Target, OsmC-like protein: MPAIFGEVVSSVADIVSVMKKHGDAVRGTYRARYHFDTESSGYYTTPILERPASMQANEPGVVYPWEQIFTAAAVCAGSDYPMLAAHEGIDLQSIDFVVEGVFDPRGEFDEMDGLEAPVDARHCFLSLHLCATLRSSASLVALEKLHERAIAYNMVLGALRGIPMTSELVVSLGMKDGSTLRDPSPLDRPWTRRASLPQM

Starting nanobody binder, numbered sequentially along its chain: EVQLVESGGGVVQPGGSLRLSCVASRIISSINIMAWYRQTPGNQRDWLATILQAGNTDYADSVKGRFTVSRDNAKNTVYLQMNSLRPEDTALYYCRDLFTGYWGQGTLVTVSS

Computed backbone of the complex, before any changes:
């Protein structure tokens, strides 16, 4: 075997050894965020980076394929909220839309060197959580309908429907204390609703 | 190419300390399993320490108690604090993303009297 191939074999053995030793502790998270408000045209971020809604494809460095997939989900589904709100006449002042995935790398190395990945890790992504944080003067019923419509009809989320999904709607109610544009404090919790999405 | 950049190497006296850094460019929030290795001339790279995204760590017996791996996920950075350095710690030190297999370029540590 050439020297480069021997290095590849050693690399697989190394990662499998760590995964066997640490089990579920090898799981991690991956997040992507889309933001829009009435003073911006929208942008997306990760915990480390902020970018305009248009992706900067020629920047130095490598973007992981899963980073690209979750960024696409965040931007595509997140941008549906202002579009649908405008169509429905809903006053959507801002949205933060976060896609958070839990992944387990053992799925990619299953059955290598005696590694047995959990069944739910077979495709590496165990779950997606979708959190839409809206600021609006519209009713909670209208905003719940907006949220369900945006998520149910999104093509990128549809393509990912093999992964168990949950959603969370968080609403900053501008009328509760007479302040329509002030973000609530952490102690004045916004209204929230959490749901599981049908898995396909 | 993926940019894992090690820094902090240098020349130090026996018993001294160094702190190595490994910055992962363009990794969003998910440097997951990172490890430190070292290599002396003519030898394979020796594993030293591993750190998971959750903060769990593991160490080779040769460095346990003297080296500490840590991470700052907000800065996408992993550190190796090396204390009580010995001449046999002289090596080229690498960080590695175990999931992707990528290596950094290495940073040289020389421990000499």
């Amino acid at each position: 075997m050439p020297a480069i191939f021997g290095e590849v074999v050693s690399s697989v053995a190394d990662i499998v050894s760590v995964m066997k030793k640490h089990g579920d502790a090898v799981r991690g998270t991956y997040r992507a965020r889309y933001h829009f408000d009435t003073e911006s045209s929208g942008y997306y971020t990760t915990p480390i980076l902020e970018r305009p809604a248009s992706m900067q494809a020629n920047e130095p460095g490598v973007v992981y394929p899963w980073e690209q997939i979750f960024t696409a989900a965040a931007v595509c589904a997140g941008s549906d909220y202002p579009m649908l709100a405008a169509h429905e006449g809903i006053d959507l002042q801002s949205i933060d839309f976060v896609v958070e995935g839990v992944f387990d790398p053992r799925g990619e190395f299953d059955e290598m060197d005696g590694l047995e990945a959990p069944v739910d890790a077979r495709h590496c992504f165990l779950s997606l959580h979708l959190c839409a944080t809206l600021r609006s003067s519209a009713s909670l019923v209208a905003l719940e309908k907006l949220h369900e419509r945006a998520i149910a009809y999104n093509m990128v989320l549809g393509a990912l429907r093999g992964i168990p999904m949950t959603s969370e709607l968080v609403v900053s109610l501008g009328m509760k204390d007479g302040s329509t544009l002030r973000d609530p404090s952490p102690l004045d919790r916004p209204w929230t609703r959490r749901a599981s999405l049908p898995q396909m | 190419e993926v940019q894992l950049v090690e820094s902090g190497g240098g020349v130090v006296q026996p018993g001294g300390s160094l702190r190595l850094s490994c910055v992962a460019s363009r990794i969003i929030s998910s440097i997951n399993i990172m490890a430190w290795y070292r290599q002396t001339p003519g030898n394979q790279r020796d594993w030293l320490a591993t750190i998971l995204q959750a903060g769990n760590t593991d160490y080779a017996d040769s460095v346990k108690g003297r080296f500490t791996v840590s991470r700052d996920n907000a800065k996408n950075t992993v550190y190796l604090q090396m204390n009580s350095l010995r001449p046999e710690d002289t090596a080229l030190y690498y960080c590695r993303d175990l999931f992707t297999g990528y290596w950094g370029q290495g940073t040289l540590v020389t421990v000499s009297s």

The structures and binding outcomes here are all predictions, with no laboratory measurements behind them.

## Round 1

Binder Ala54 grazes target Ala25, while Phe99 in CDR3 rests against target Pro105 and Phe109. What do p.Ala54Pro and p.Phe99Met do?

Prediction: Modelled affinity is essentially unchanged, so the starting design remains the parent sequence. Pro54 sits against target Ala25, and Met99 keeps target Pro105 while exchanging Phe109 for Ile15. One set of hydrophobic contacts may simply substitute for another.

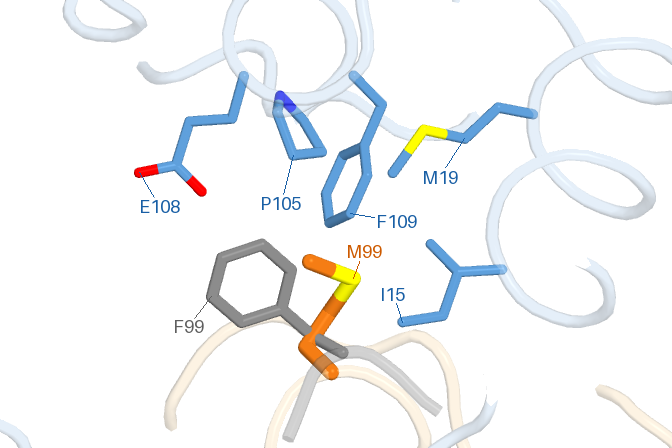
The p.Phe99Met site, with the old side chain gray, the new one orange, and target residues including Ile15, Pro105 and Phe109 blue. These views use one predicted model apiece and draw its polar contacts as dashes; the text counts only contacts that most of the models share.

## Round 2

In CDR1, binder Asn32 hydrogen-bonds to the target's Val26 backbone and touches its Phe103; in CDR3, Gly101 just reaches target Ser11. How do p.Asn32Tyr and p.Gly101Met fare?

Prediction: The pair is favored by the calculation and enters the parent sequence. Tyr32 keeps the Val26 bond, adds a backbone hydrogen bond to target Tyr64, and nestles among target Val26, Tyr64, Trp66, Phe103 and Pro105. Met101 lies against target Val8 and Ser11, and the pose shifts. Both larger side chains plausibly bury more nonpolar surface, though this round cannot divide the credit.

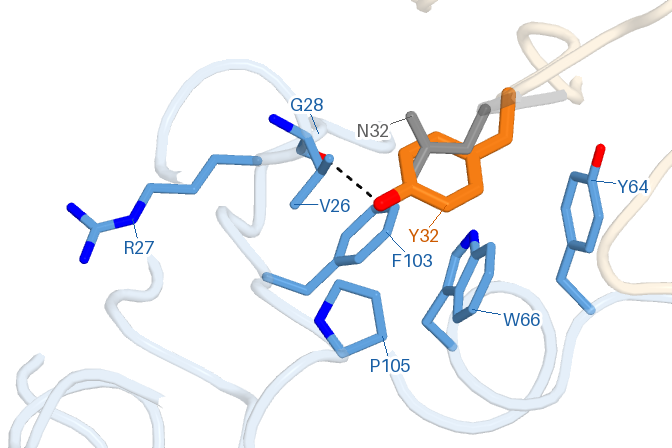
The p.Asn32Tyr site beside target Val26, Tyr64, Trp66, Phe103 and Pro105.

## Round 3

Binder Ser29 hydrogen-bonds to target Glu67. Its neighbors Ser30 and Ile31 brush target Tyr64, with Ser30 also near target Tyr30. What follows from p.Ser29Gly, p.Ser30Ala and p.Ile31Asp?

Prediction: Computed affinity decreases, and the parent sequence stays. Gly29 has no stable contact, while Ala30 and Asp31 only skim target Tyr64. Losing the serine's hydrogen bond may contribute, as may adding negative charge to a loop near target Glu67.

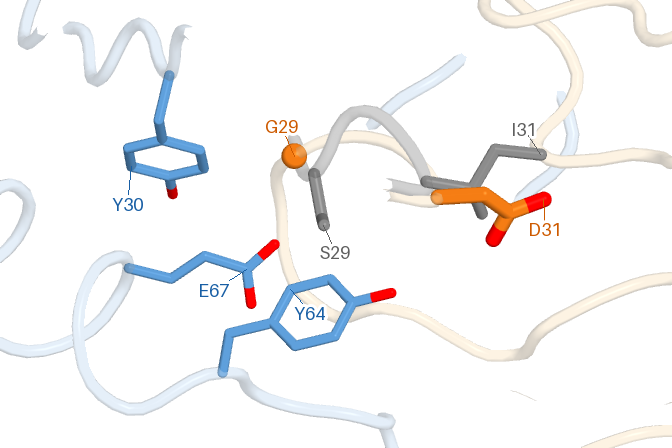
Mutations p.Ser29Gly and p.Ile31Asp with target Tyr30, Tyr64 and Glu67.

## Round 4

Binder Ile31 grazes target Tyr64, Tyr32 fills the target's aromatic patch around Trp66 and Phe103, and Met101 covers target Val8 and Ser11. What happens with p.Ile31Trp, p.Tyr32Asp and p.Met101Ile?

Prediction: The variant is less likely to bind, by the model, and is dropped. In a shifted pose, Trp31 takes over target Trp66, Phe103 and Pro105, and Ile101 meets target Ile4 and Val8. Asp32 finds no lasting partner. The neighboring ring apparently cannot make up for the tyrosine's combination of packing and hydrogen bonds.

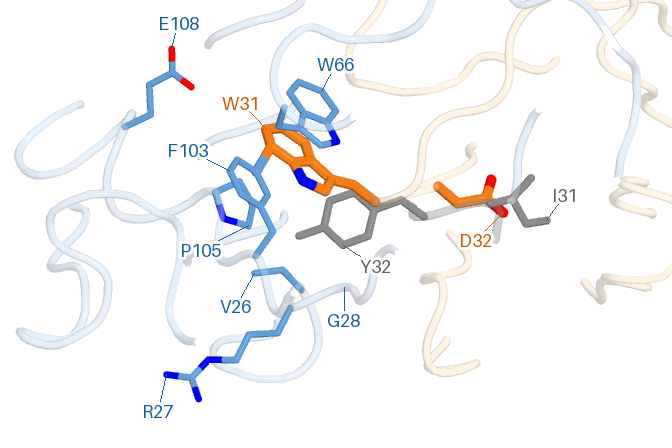
Mutations p.Tyr32Asp and p.Ile31Trp near target Val26, Trp66, Phe103 and Pro105.

## Round 5

Binder Tyr32 occupies the aromatic patch, whereas Asn56 in CDR2 lightly touches target His22 and Ala25. How do p.Tyr32Asn and p.Asn56Ala compare with the parent sequence?

Prediction: They come out behind in the calculation and are not kept. Asn32 retains the bond to the target's Val26 backbone but loses the ring's packing, and Ala56 brushes target His22. Since position 56 has so little contact, the missing tyrosine is the likelier cause.

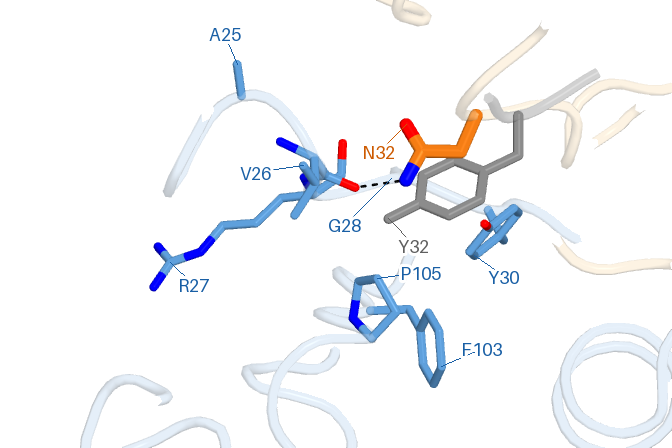
The p.Tyr32Asn site with target Val26, Phe103 and Pro105.

## Round 6

Binder Arg26 grazes target Val62, and Leu52 lies against target His22, Ala25 and Val26. Binder Arg96 hydrogen-bonds to target Ser11 and forms a salt bridge with target Asp14. What is the effect of p.Arg26Gln, p.Leu52Tyr and p.Arg96His?

Prediction: Expected affinity decreases sharply, leaving the parent sequence in place. The variant has no reliable placement, so contacts cannot explain the result. Histidine, shorter and mostly neutral, may lose the salt bridge, and tyrosine may crowd the leucine's site.

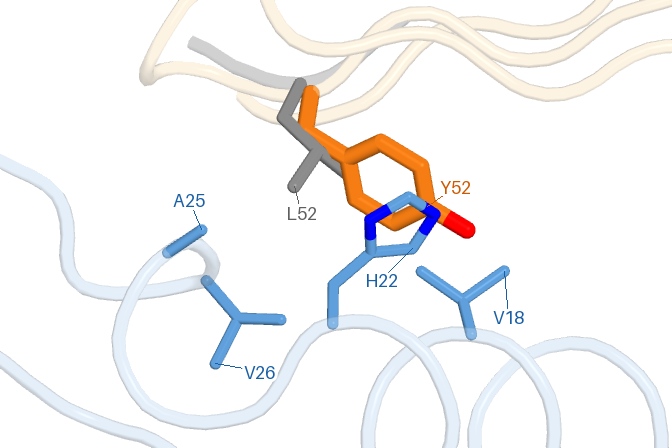
Mutation p.Leu52Tyr, laid onto the parent's pose, with target Val18, His22, Ala25 and Val26.

## Round 7

Binder Ser29 bonds to target Glu67, and binder Tyr32 both packs and hydrogen-bonds at the aromatic patch. Where do p.Ser29Arg and p.Tyr32Trp lead?

Prediction: The calculation strongly disfavors the pair, which is discarded. No trustworthy binding geometry emerges. Tryptophan might be too bulky for the tyrosine's site, or arginine too long for the serine's despite the nearby acid; neither is tested alone.

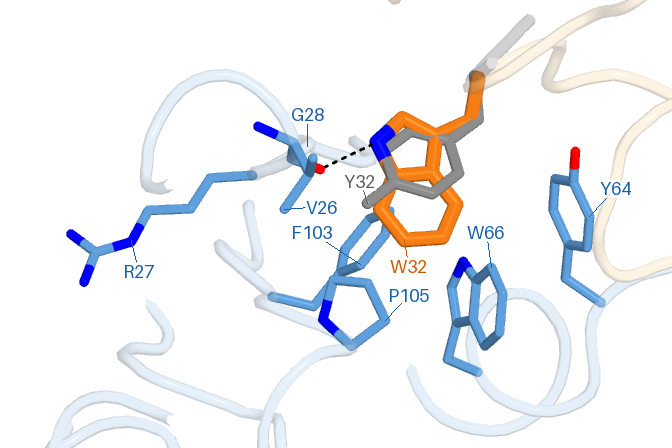
The p.Tyr32Trp site among target Val26, Tyr64, Trp66 and Phe103.

## Round 8

Binder Ser30 skims target Tyr30 and Tyr64, Tyr32 sits in the aromatic patch, and Asp58 in CDR2 forms a salt bridge with target Lys21. What about p.Ser30Met, p.Tyr32Ile and p.Asp58Glu?

Prediction: This variant comes out far behind the parent sequence in the model, which cannot place it with confidence. Branched isoleucine may be a poor substitute for a flat ring, although the longer side chains at 30 and 58 could also interfere.

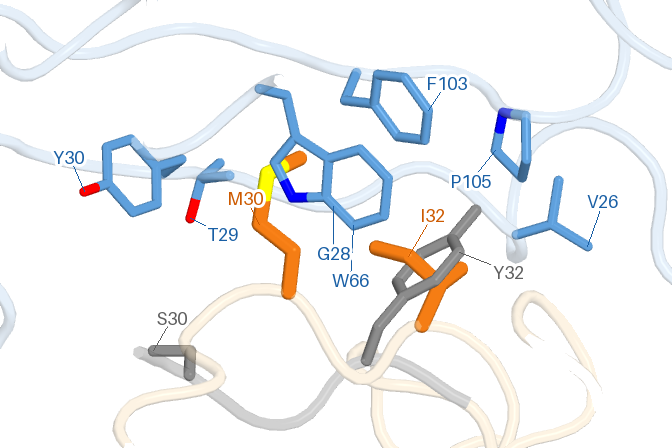
Mutations p.Tyr32Ile and p.Ser30Met with target Val26, Tyr30, Trp66 and Phe103.

## Round 9

Binder Ile33 touches target Val18, Asp58 pairs with target Lys21, and Phe99 covers target Ile15, Pro105 and Phe109. How does the design respond to p.Ile33Val, p.Asp58Asn and p.Phe99Val?

Prediction: Binding becomes much less likely, by the model, and the parent sequence stands. With the pose uncertain, the cause is conjecture: two hydrophobic side chains shrink and a salt-bridging charge disappears at once.

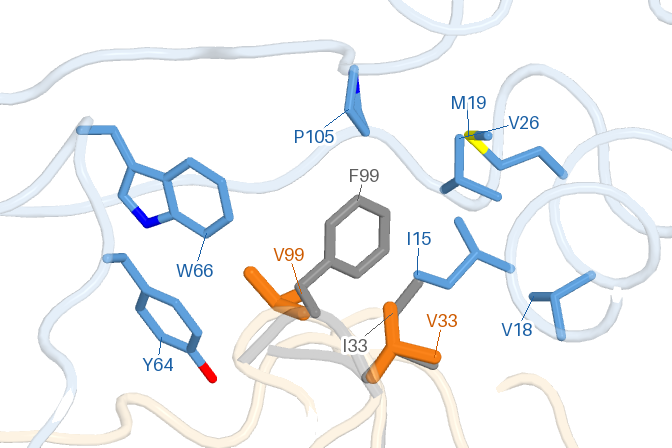
Mutations p.Phe99Val and p.Ile33Val, overlaid on the parent's pose, with target Ile15, Val18 and Pro105.

## Round 10

Binder Ile28 leans on target Tyr30, and Leu52 on target His22, Ala25 and Val26. What results from p.Ile28Leu and p.Leu52Thr?

Prediction: Modelled affinity decreases, so neither is retained. Leu28 contacts target Ile48 and Glu50 instead of Tyr30. Thr52 keeps target His22 and Ala25 and hydrogen-bonds to the latter's backbone, but loses target Val26. The original hydrophobic fits may be worth more than their replacements, though contacts gained elsewhere leave the explanation unclear.

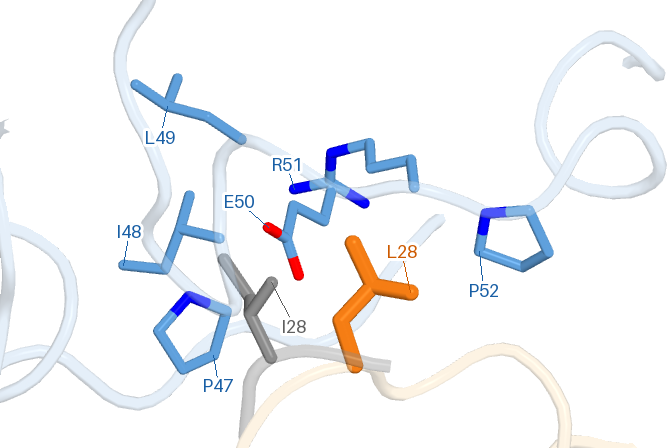
Mutation p.Ile28Leu, with the old binder laid onto the new pose, near target Ile48, Leu49 and Glu50.

## Round 11

Along a target helix, binder Arg96 engages Ser11 and Asp14, and binder Met101 covers Val8 and Ser11. How do p.Arg96Gln and p.Met101Val perform?

Prediction: They are disfavored by the calculation and set aside. Neither new residue holds a steady contact. Glutamine lacks the charge to form a salt bridge with target Asp14, and valine is probably too short to reach the helix.

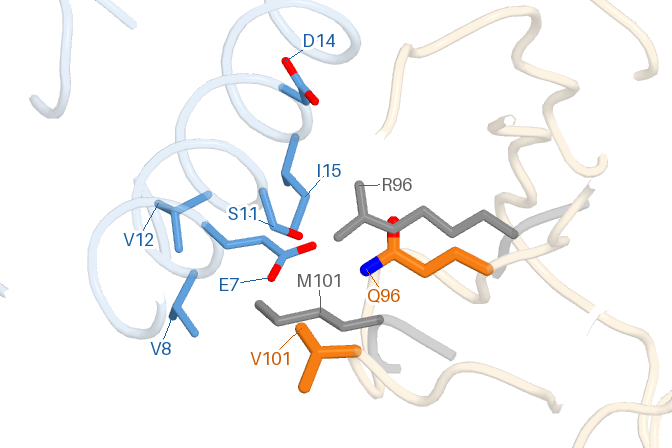
Mutations p.Arg96Gln and p.Met101Val with target Val8, Ser11 and Asp14.

## Round 12

Binder Arg26 brushes target Val62, Asp58 pairs with target Lys21, and Leu98 rests on target Ile15 and Val18. What do p.Arg26Asn, p.Asp58Glu and p.Leu98Ala bring?

Prediction: A large decrease in computed affinity follows, with no dependable pose, and the parent sequence is unchanged. Alanine may leave a gap against the helix. Glu58 also appears in round 8, so its extra length could matter, but it is never isolated.

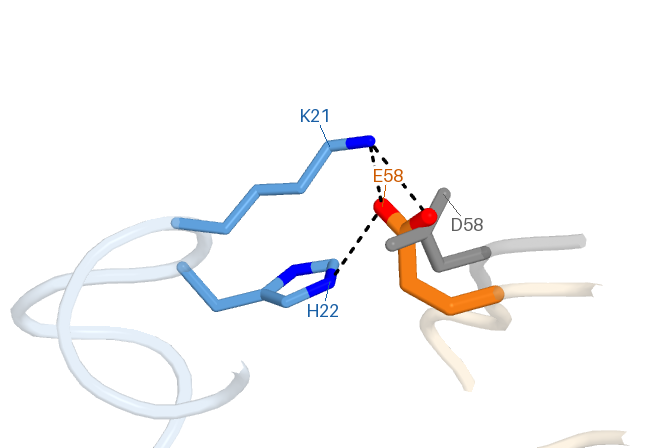
The p.Asp58Glu site beside target Lys21 and His22.

## Round 13

Binder Arg96 bonds with target Ser11 and Asp14, while Leu98 contacts target Ile15 and Val18. What changes with p.Arg96Tyr and p.Leu98Phe?

Prediction: In the model, the pair comes out behind the parent sequence. The pose shifts; Phe98 keeps both of the leucine's partners, but Tyr96 has no persistent contact. As in round 11, the lost salt bridge is a likely cost.

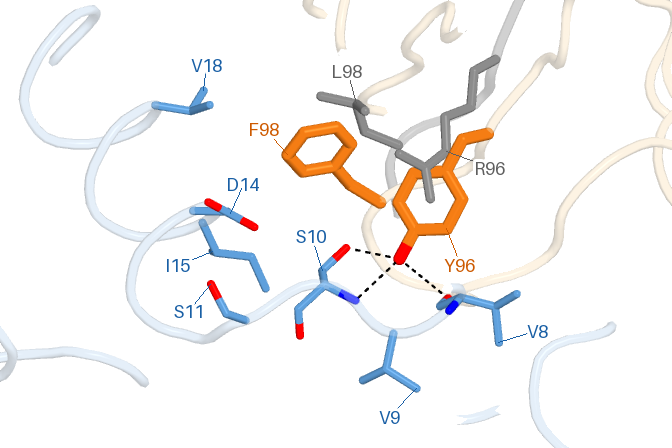
Mutations p.Leu98Phe and p.Arg96Tyr facing target Ser11, Asp14, Ile15 and Val18.

## Round 14

Binder Ile27 grazes target Glu50, Phe99 covers target Ile15, Pro105 and Phe109, and Thr100 touches target Tyr64. How do p.Ile27Trp, p.Phe99Tyr and p.Thr100Arg fare?

Prediction: Expected affinity increases, and all three join the parent sequence. Trp27 lies against target Arg51. Tyr99 contacts target Tyr64, Trp66, Pro105 and Phe109 and hydrogen-bonds to target Glu108. Arg100 keeps target Tyr64 and adds a salt bridge to target Glu67. The charge pair and broader packing plausibly outweigh lost hydrogen bonds from binder Tyr37 and Trp103, though no single mutation can be credited.

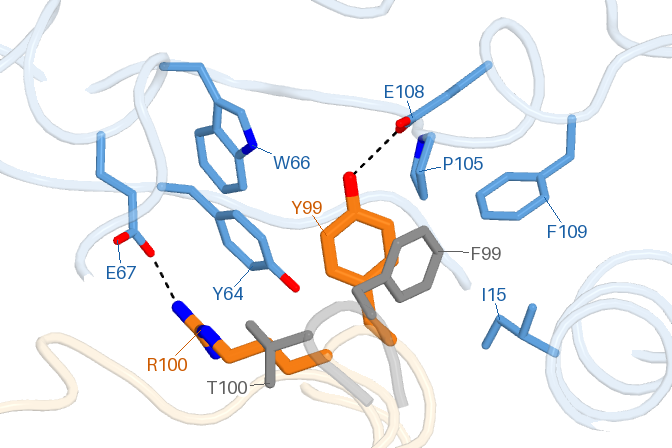
Mutations p.Phe99Tyr and p.Thr100Arg with target Tyr64, Trp66, Glu67 and Glu108.

## Round 15

Binder Trp27 touches target Arg51, and Arg100 engages target Tyr64 and Glu67. Binder Tyr32 contacts target Phe103 and Pro105 and bonds to the target's Val26 backbone. What happens with p.Trp27Ile, p.Tyr32Asn and p.Arg100Thr?

Prediction: The calculation heavily disfavors these reversions, and none is kept. In a shifted pose, Ile27 meets target Leu49, Asn32 keeps only the backbone bond, and Thr100 touches target Tyr64 with no salt bridge. Losing aromatic packing and a charge pair together may explain the size of the drop.

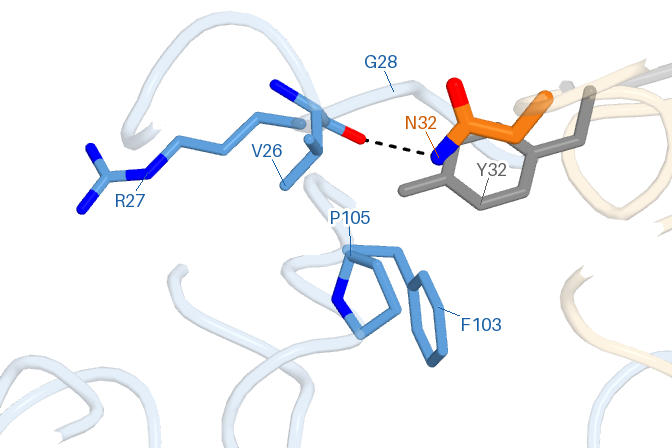
The p.Tyr32Asn site near target Val26, Gly28, Phe103 and Pro105.

## Round 16

Binder Ile31 has no stable contact, and Ala54 skims target Ala25. Binder Tyr99 bonds to target Glu108 while touching target Tyr64, Trp66, Pro105 and Phe109. What follows from p.Ile31Leu, p.Ala54Val and p.Tyr99Phe?

Prediction: The variant comes out ahead in the model and becomes the parent sequence. Leu31 only brushes target Tyr64, and Val54 target Ala25 and Arg27. Phe99 gives up the hydrogen bond, keeps the packing and regains target Ile15, while binder Trp103 bonds to target Glu7 again. The hydroxyl at 99 seems dispensable in this largely nonpolar site, but the gain belongs to the three mutations together.

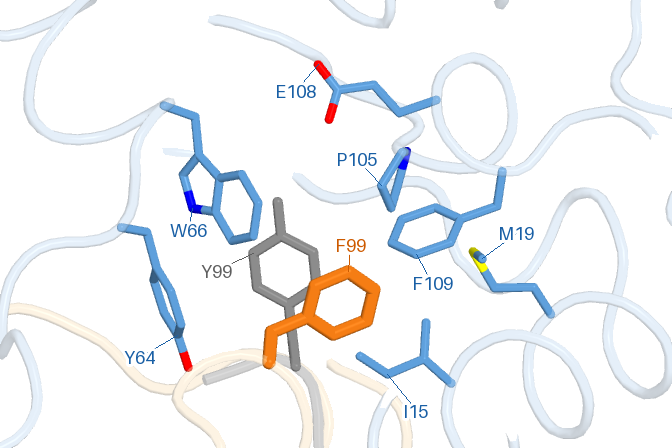
The p.Tyr99Phe site with target Ile15, Trp66, Pro105, Glu108 and Phe109.

## What the target wants

The round 16 design is the best overall, far ahead of the start in the prediction. It carries p.Ile27Trp, p.Ile31Leu, p.Asn32Tyr, p.Ala54Val, p.Thr100Arg and p.Gly101Met.

Final sequence: EVQLVESGGGVVQPGGSLRLSCVASRWISSLYIMAWYRQTPGNQRDWLATILQVGNTDYADSVKGRFTVSRDNAKNTVYLQMNSLRPEDTALYYCRDLFRMYWGQGTLVTVSS

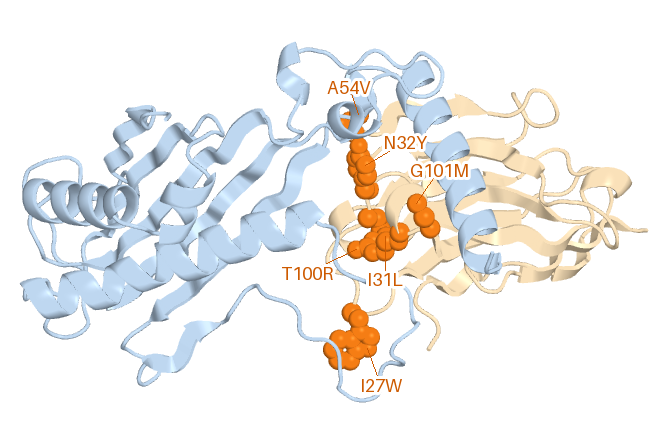
The whole final complex, with the target pale blue, the binder pale orange, and side chains that differ from the start as orange spheres.

The predictions favor two binder rings, Tyr32 and Phe99, against the target patch formed by Tyr64, Trp66, Phe103, Pro105 and Phe109. Hydrophobic binder residues Ile33, Leu52, Leu98 and Met101 cover the target's helical surface from Val8 to Val26, and Trp27 ends up against target Pro52 and Met55.

Around this core, the favored design has three salt bridges: binder Arg96 to target Asp14, binder Asp58 to target Lys21, and binder Arg100 to target Glu67. Small polar binder residues Ser29 and Ser30 add hydrogen bonds to target Tyr30 and Glu67.

The predictions disfavor variants that replace binder Tyr32, remove the charge at 96, alter Asp58 or Leu52, or shrink Leu98 or Phe99 to a small side chain. Because every round combines mutations, these preferences for individual positions remain inferences.